# Fitting a nanobody to an AraC/XylS-type domain

The surface this nanobody covers is made of helices and connecting loops, with a mix of charged, polar and hydrophobic side chains. It belongs to an HTH araC/xylS-type domain-containing protein from Paenibacillus. The structures, and whether each swap helps or hurts binding, are computed predictions that no measurement has confirmed.

Target sequence: MREIQSKYGLQDLICWMDVIIQKWMEQTRKEMGEKKSNKLVEQVKHYVEMNYAEEISFEAIAKGLFVHPKYLSQLFKRVTGENFVSYVNGYRIQRAMELLQSGHYMVYEVSEMTGFRNATYFSQVFKMLTGKSPSEVG

Starting nanobody: EVKLVESGGGLVQPGGSLRLSCAASGSLSSFDSVGWYRQTPGKQRDLVADIDDDGVTNYGDSVKGRFTISRDNTKNTVYLQMNSLKPEDTAVYYCYGEKNFSYFYWGQGTQVTVSS

Co-folded model of the target and the binder:
């Protein structure tokens, strides 16, 4: 006890405090980084929601956010658990289902209205995500 | 035209292991990333794992530490080593490839069933 007390004086307390401070600084930095990353991903999602019916250039989105496309793609996957193309396809197919169920549109019209440039690809994605072909719904 | 073919699915007991393989008809290097997603009946599909052309991996939270993705460019094949399997891992597993951030290609799927 004496030996331990005499060797754990003020300098040992300062070292221990430095360790605690460094751990706190690292945790705070990590939390701030996660907040910024979530904001970037929400901006990507918002862009898709506002522009899904048009051609979407992921490279242009990344450029407008001042990040590299590969970084943004990996970030999107990490934060959402879903790759960007799959997210866009899911959003477009949800909109396509609503249009087909309205009964007002032909399959090729819905494909174009939801931003698919290839009706064959549209039908494949639709069936993959919903279990049915577009013609079975509309 | 790119074709992806999965194999290695099956029935396994909880705690068991399986190794899935995905053979590509074209070069794997033509994809920006390749990986696996799974579809459980009544649930949305989720990204299991992928690996990009630089070897950077990404895993879903529910499989981190249990699953390992790898690629063998000489065999033109992507692998998913699945360890410590749980009943919640029961799904159809699809190999996929993403090209030019614009196209998503997938295989026919292979069933994995984890049940006692």
């Amino acid at each position: 006890m004496r030996e331990i007390q005499s060797k754990y004086g003020l300098q040992d307390l300062i070292c221990w405090m430095d360790v605690i401070i460094q751990k706190w600084m690292e945790q705070t930095r990590k939390e701030m980084g996660e907040k910024k990353s979530n904001k970037l991903v929400e901006q990507v999602k918002h862009y898709v929601e506002m522009n899904y019916a048009e051609e979407i250039s992921f490279e242009a989105i990344a450029k407008g956010l001042f990040v590299h496309p590969k970084y943004l793609s990996q970030l999107f996957k990490r934060v959402t658990g879903e790759n960007f193309v799959s997210y866009v396809n899911g959003y477009r197919i949800q909109r396509a289902m609503e249009l087909l169920q309205s009964g007002h549109y032909m399959v090729y019209e819905v494909s174009e209205m939801t931003g698919f440039r290839n009706a064959t690809y549209f039908s494949q994605v639709f069936k993959m995500l919903t279990g049915k072909s577009p013609s079975e719904v509309g | 035209e790119v074709k992806l073919v999965e194999s290695g699915g099956g029935l396994v007991q909880p705690g068991g292991s399986l190794r899935l393989s995905c053979a590509a008809s074209g070069s794997l290097s033509s994809f920006d990333s390749v990986g696996w997603y799974r579809q459980t009946p009544g649930k949305q599909r989720d990204l299991v794992a992928d690996i990009d052309d630089d070897g950077v991996t990404n895993y879903g939270d529910s499989v981190k530490g249990r699953f390992t993705i790898s690629r063998d460019n000489t065999k033109n094949t992507v692998y998913l080593q699945m360890n410590s399997l749980k009943p919640e891992d029961t799904a159809v597993y699809y190999c996929y490839g993403e090209k030019n951030f614009s196209y998503f290609y997938w295989g026919q799927g292979t069933q994995v069933t984890v049940s006692s």

Residues are numbered sequentially along each chain, not by an antibody scheme. Each variant is made from the best design so far, the incumbent, and compared with it.

## The binding loops

Problem: In the binder's CDR3, what does Phe104Met do?

Solution: Predicted affinity is far higher, and this variant becomes the incumbent. Like phenylalanine, methionine lies against target Asn83 and Val85 and makes a backbone hydrogen bond to target Tyr121, but it also reaches Ser86. Binder Tyr37 and Tyr96 gain contacts with target Asn83, although binder Trp106 loses some packing. A slimmer, flexible side chain may let its neighbours settle closer.

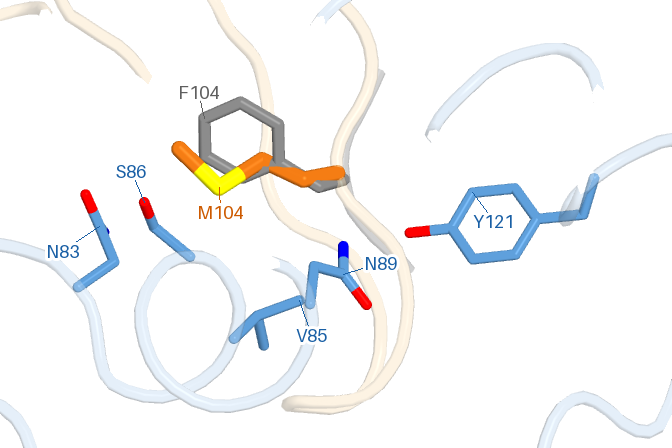
Phe104Met, with the old side chain in gray, the new in orange, and target residues including Asn83, Val85, Ser86 and Tyr121 in blue. Only one of the repeated predictions is pictured each time, with dashes for its possible hydrogen bonds; the text goes by what most predictions agree on, which may be fewer bonds.

Problem: How does Asp54Ser, in CDR2, fare?

Solution: It ranks about the same, so the incumbent stays. A salt bridge to target Lys70 becomes a hydrogen bond, which suggests that a neutral polar partner suffices here.

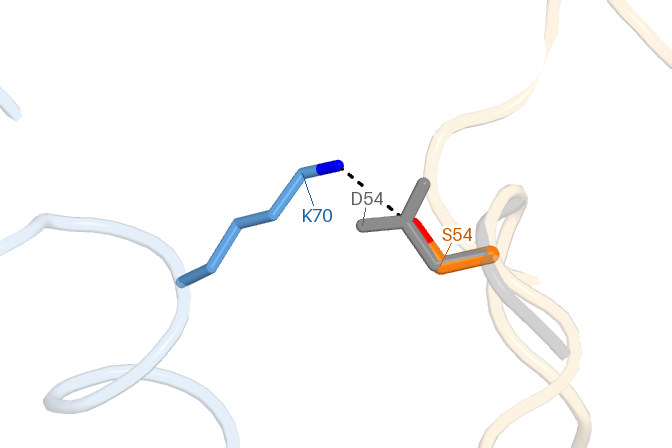
Asp54Ser beside target Lys70.

Problem: What follows from Ser102Ile in CDR3?

Solution: The predicted effect is neutral, and serine is retained. Serine only grazes target Val85 and Tyr121, whereas isoleucine rests against target Arg117. Binder Met104 meanwhile loses contact with target Ser86, perhaps offsetting the gain.

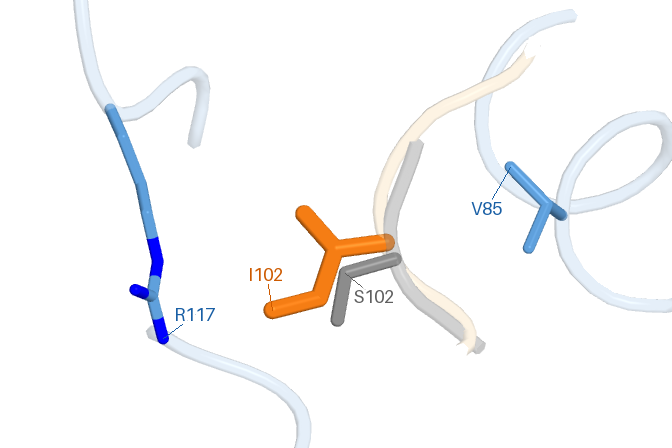
Ser102Ile with target Val85 and Arg117.

Problem: In CDR1, what is the effect of Ser33Gly?

Solution: The modelled interface deteriorates, and the swap is dropped. Glycine has no hydroxyl to replace serine's hydrogen bond to target Lys77, and binder Tyr96 loses its hydrogen bond to target Asn83. Either loss could contribute, as could a looser backbone.

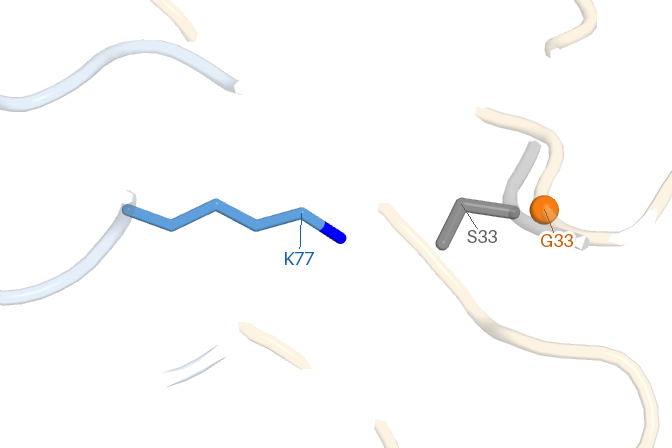
Ser33Gly near target Lys77.

Problem: Back in CDR3, how does Met104Glu compare?

Solution: It ranks far worse, so methionine stays. Glutamate still touches target Val85 and hydrogen-bonds to Asn89 and Tyr121, but gives up packing against Asn83 and Ser86. Binder Ser33 and Leu47 also let go of target Lys77. Partly burying a charge probably costs more than these hydrogen bonds repay.

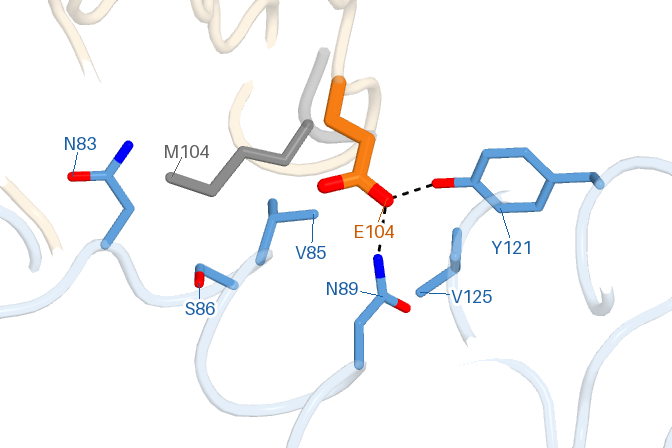
Met104Glu among target Asn83, Val85, Ser86, Asn89 and Tyr121.

## Along the target helix from Lys70 to Arg78

Problem: What does Asp32Tyr do in the binder's CDR1?

Solution: Predicted affinity is higher, and the swap is carried forward. Aspartate has no lasting target contact, while tyrosine lies along target Lys70 and Ser73 and hydrogen-bonds to Gln74. The benefit could come from these contacts or from removing the aspartate.

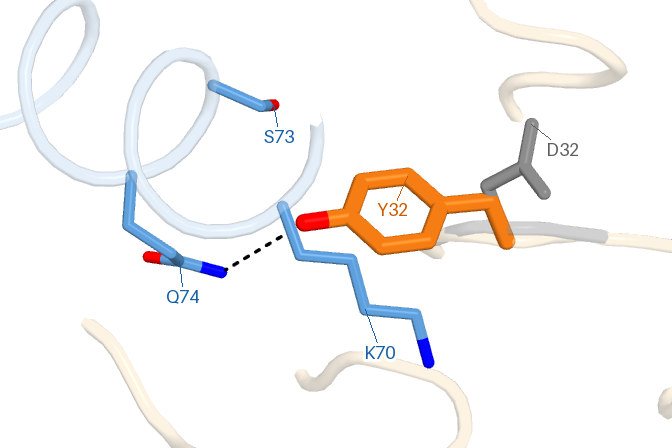
Asp32Tyr with target Lys70, Ser73 and Gln74.

Problem: How does the design respond to Asn58Phe in CDR2?

Solution: The modelled interface improves, giving a new incumbent. Asparagine merely brushes target Lys77, but phenylalanine presses against both Lys77 and Arg78, whose long hydrocarbon stems plausibly suit a ring. Binder Tyr32 also gains a hydrogen bond to target Ser73, and binder Leu47 meets target Glu82.

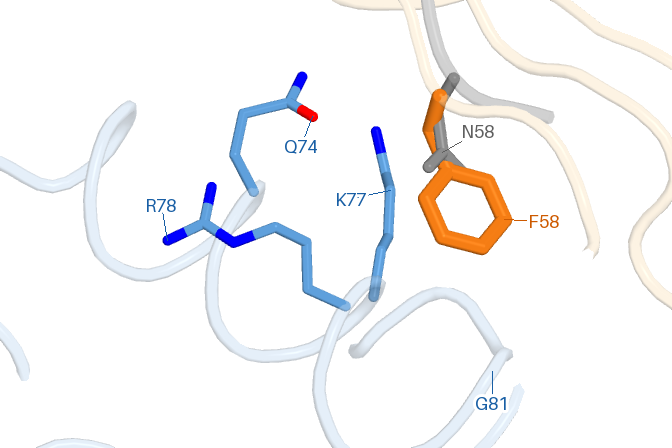
Asn58Phe with target Gln74, Lys77, Arg78 and Gly81.

## Around target Gln74, Asn83 and Val85

Problem: What comes of Glu98Val in the binder's CDR3?

Solution: By the model, this variant is far less likely to bind, and it is set aside. Valine preserves the contact with target Val85 but cannot make glutamate's hydrogen bond to Asn83. Binder Tyr96 also stops packing against that asparagine, and binder Tyr32 and Phe101 lose interactions with target Ser73. New framework contacts apparently fail to compensate.

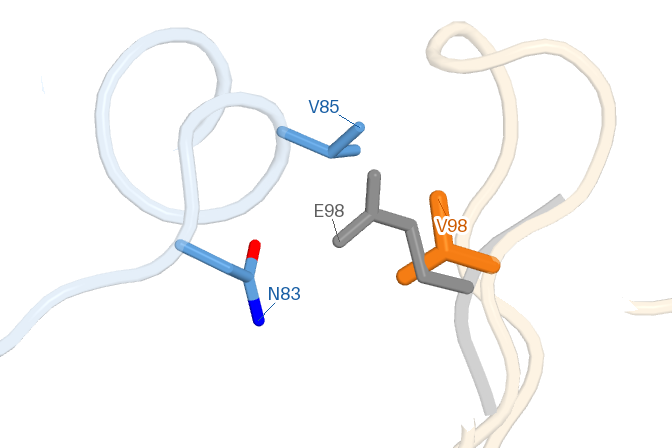
Glu98Val beside target Asn83 and Val85.

Problem: In CDR2, where does Asp52Asn rank?

Solution: It is about level with the incumbent, which stays. The hydrogen bond to target Gln74 fades to a glancing contact, and binder Tyr32 loses its hydrogen bond to target Ser73. Neither bond seems decisive.

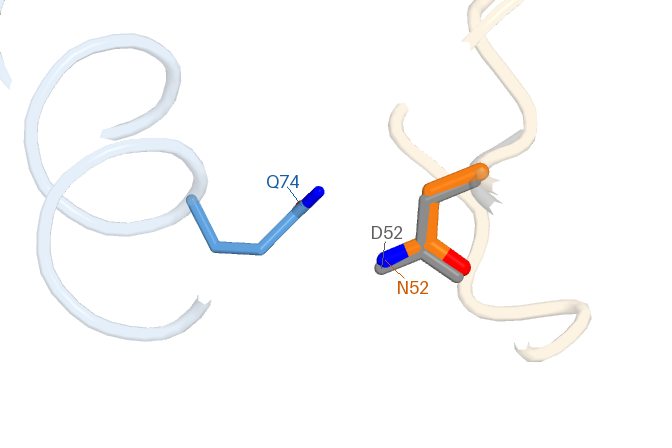
Asp52Asn beside target Gln74.

Problem: What happens with Met104Asn in CDR3?

Solution: Predicted affinity is lower, so methionine remains. Asparagine keeps the contacts with target Val85 and Tyr121 and replaces packing against Asn83 and Ser86 with hydrogen bonds. Other hydrogen bonds form elsewhere, but binder Arg45 and Tyr94 lose interactions with target Met128. Together with the glutamate variant, this suggests that the site prefers nonpolar packing.

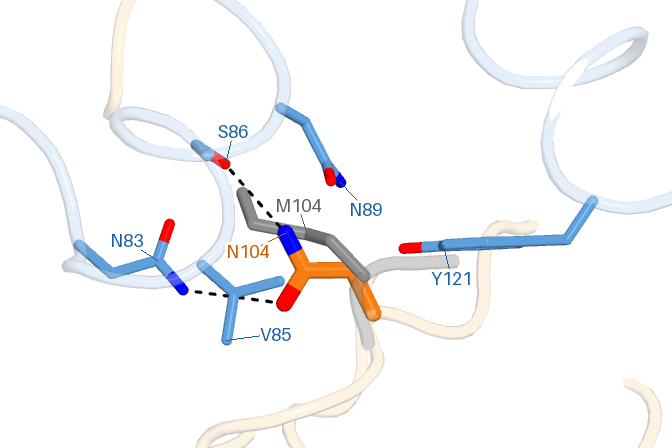
Met104Asn among target Asn83, Val85, Ser86 and Tyr121.

## The CDR3 tip and neighbouring CDR1

Problem: How does the binder fare with Tyr103Lys?

Solution: The predicted effect is negative, and tyrosine is kept. Its ring leans on target Tyr121, which lysine hardly reaches. Binder Met104 also loses its backbone hydrogen bond to that residue, and some framework contacts with target Met128 disappear. The ring may help seat the loop.

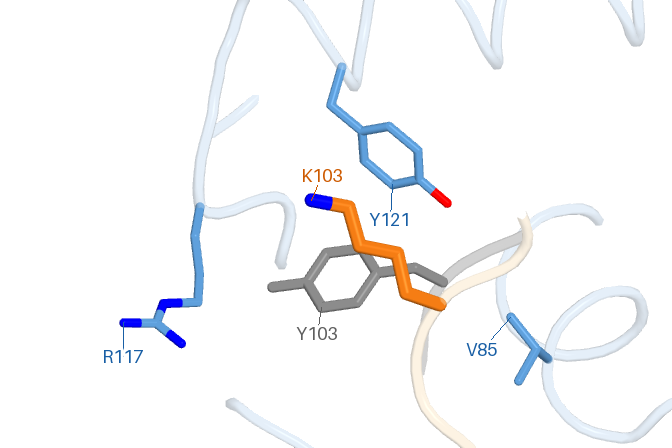
Tyr103Lys with target Val85, Arg117 and Tyr121.

Problem: Nearby in CDR3, what does Phe101Val do?

Solution: The modelled interface deteriorates sharply, and the swap is discarded. Phenylalanine nestles among target Phe58, Glu59, Pro69 and Ser73, whereas valine only skims a different patch that includes Ile56 and Phe84. Binder Tyr32, Leu47 and Glu98 lose contacts too, suggesting that the large ring anchors more than its own loop.

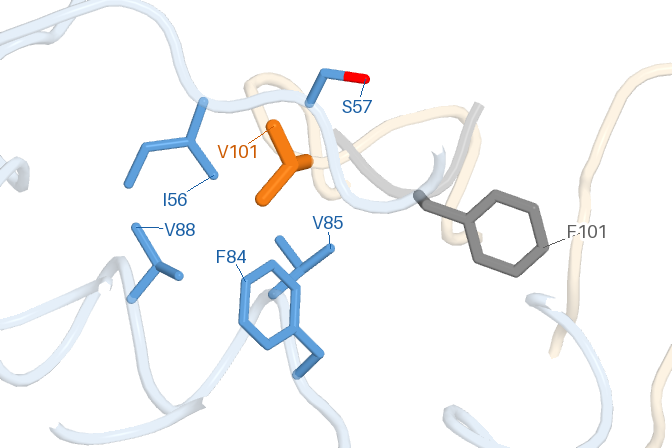
Phe101Val, with the old binder laid onto the new pose, near target Ile56, Ser57, Phe84 and Val85.

Problem: What is the result of Tyr103Asp in the same loop?

Solution: The variant ranks worse, leaving the incumbent in place. Aspartate trades packing against target Tyr121 for a salt bridge with target Arg117. Since either charge fares worse here, loss of the aromatic contact is the likely common cause.

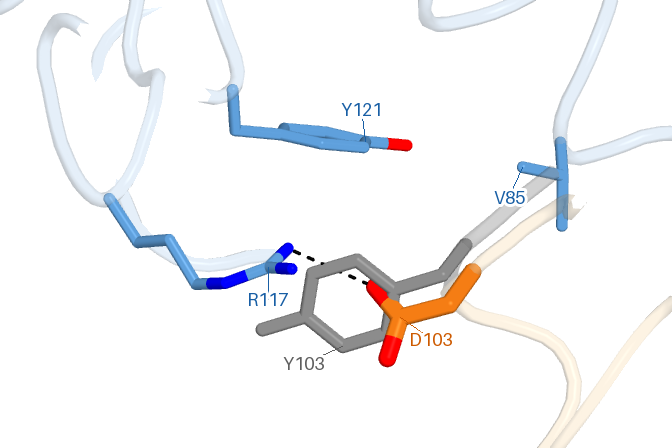
Tyr103Asp with target Val85, Arg117 and Tyr121.

Problem: How does Ser102Gly, also in CDR3, compare?

Solution: Predicted affinity is far lower, so serine stays. The contacts do not explain this, since both residues scarcely meet the target and binder Tyr37 even gains a hydrogen bond to target Ser86. Given that isoleucine is tolerated, glycine may make the loop too flexible.

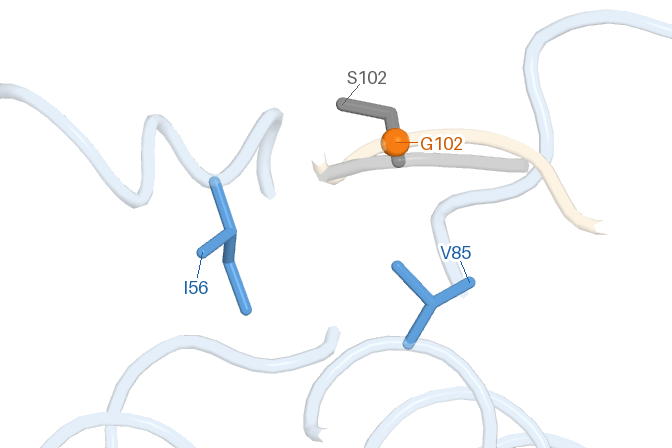
Ser102Gly near target Ile56 and Val85.

Problem: In CDR1, what follows from Tyr32Leu?

Solution: Predicted affinity is essentially unchanged, and tyrosine remains. Leucine gives up tyrosine's contacts with target Lys70 and Ser73 and makes no steady ones of its own. The earlier gain here may therefore owe more to removing aspartate than to the ring's contacts.

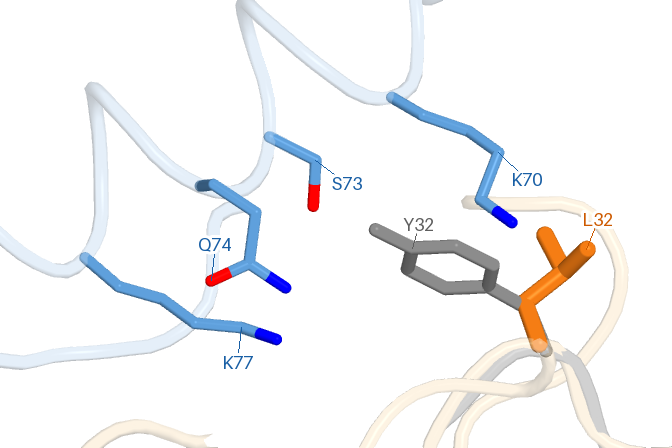
Tyr32Leu with target Lys70, Ser73, Gln74 and Lys77.

## The whole interface

The best design carries Phe104Met, Asp32Tyr and Asn58Phe. It ranks far better than the start, and its interface is predicted with confidence.

Final nanobody: EVKLVESGGGLVQPGGSLRLSCAASGSLSSFYSVGWYRQTPGKQRDLVADIDDDGVTFYGDSVKGRFTISRDNTKNTVYLQMNSLKPEDTAVYYCYGEKNFSYMYWGQGTQVTVSS

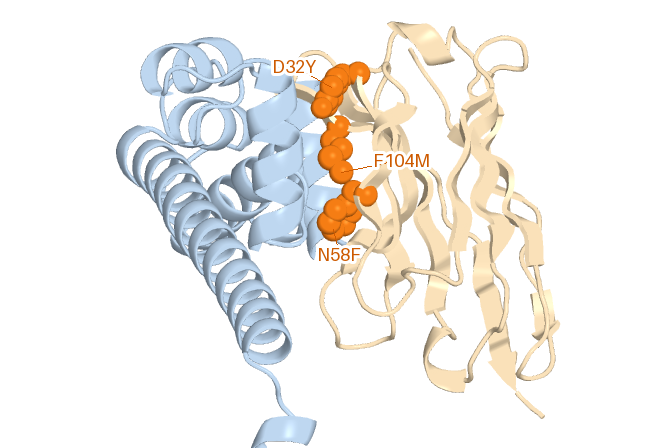
The final complex, with the target in pale blue, the binder in pale orange and the side chains that differ from the start as orange spheres.

The predictions favor a binder whose CDR3 offers flexible, nonpolar Met104 to target Asn83, Val85 and Ser86, with binder Glu98 hydrogen-bonding to that asparagine. They also favor aromatic rings at binder position 101 against target Phe58 and Pro69, at 103 against target Tyr121, and at 58 against target Lys77 and Arg78. Binder position 32 does about equally well with tyrosine or leucine, and 52 and 54 each tolerate the neutral polar replacement tried.

By the model, the things to avoid in the binder are glycine at 33 or 102, valine at 98 or 101, a charge at 103, and glutamate or asparagine at 104. At those last two positions, new salt bridges or hydrogen bonds are not predicted to make up for lost packing.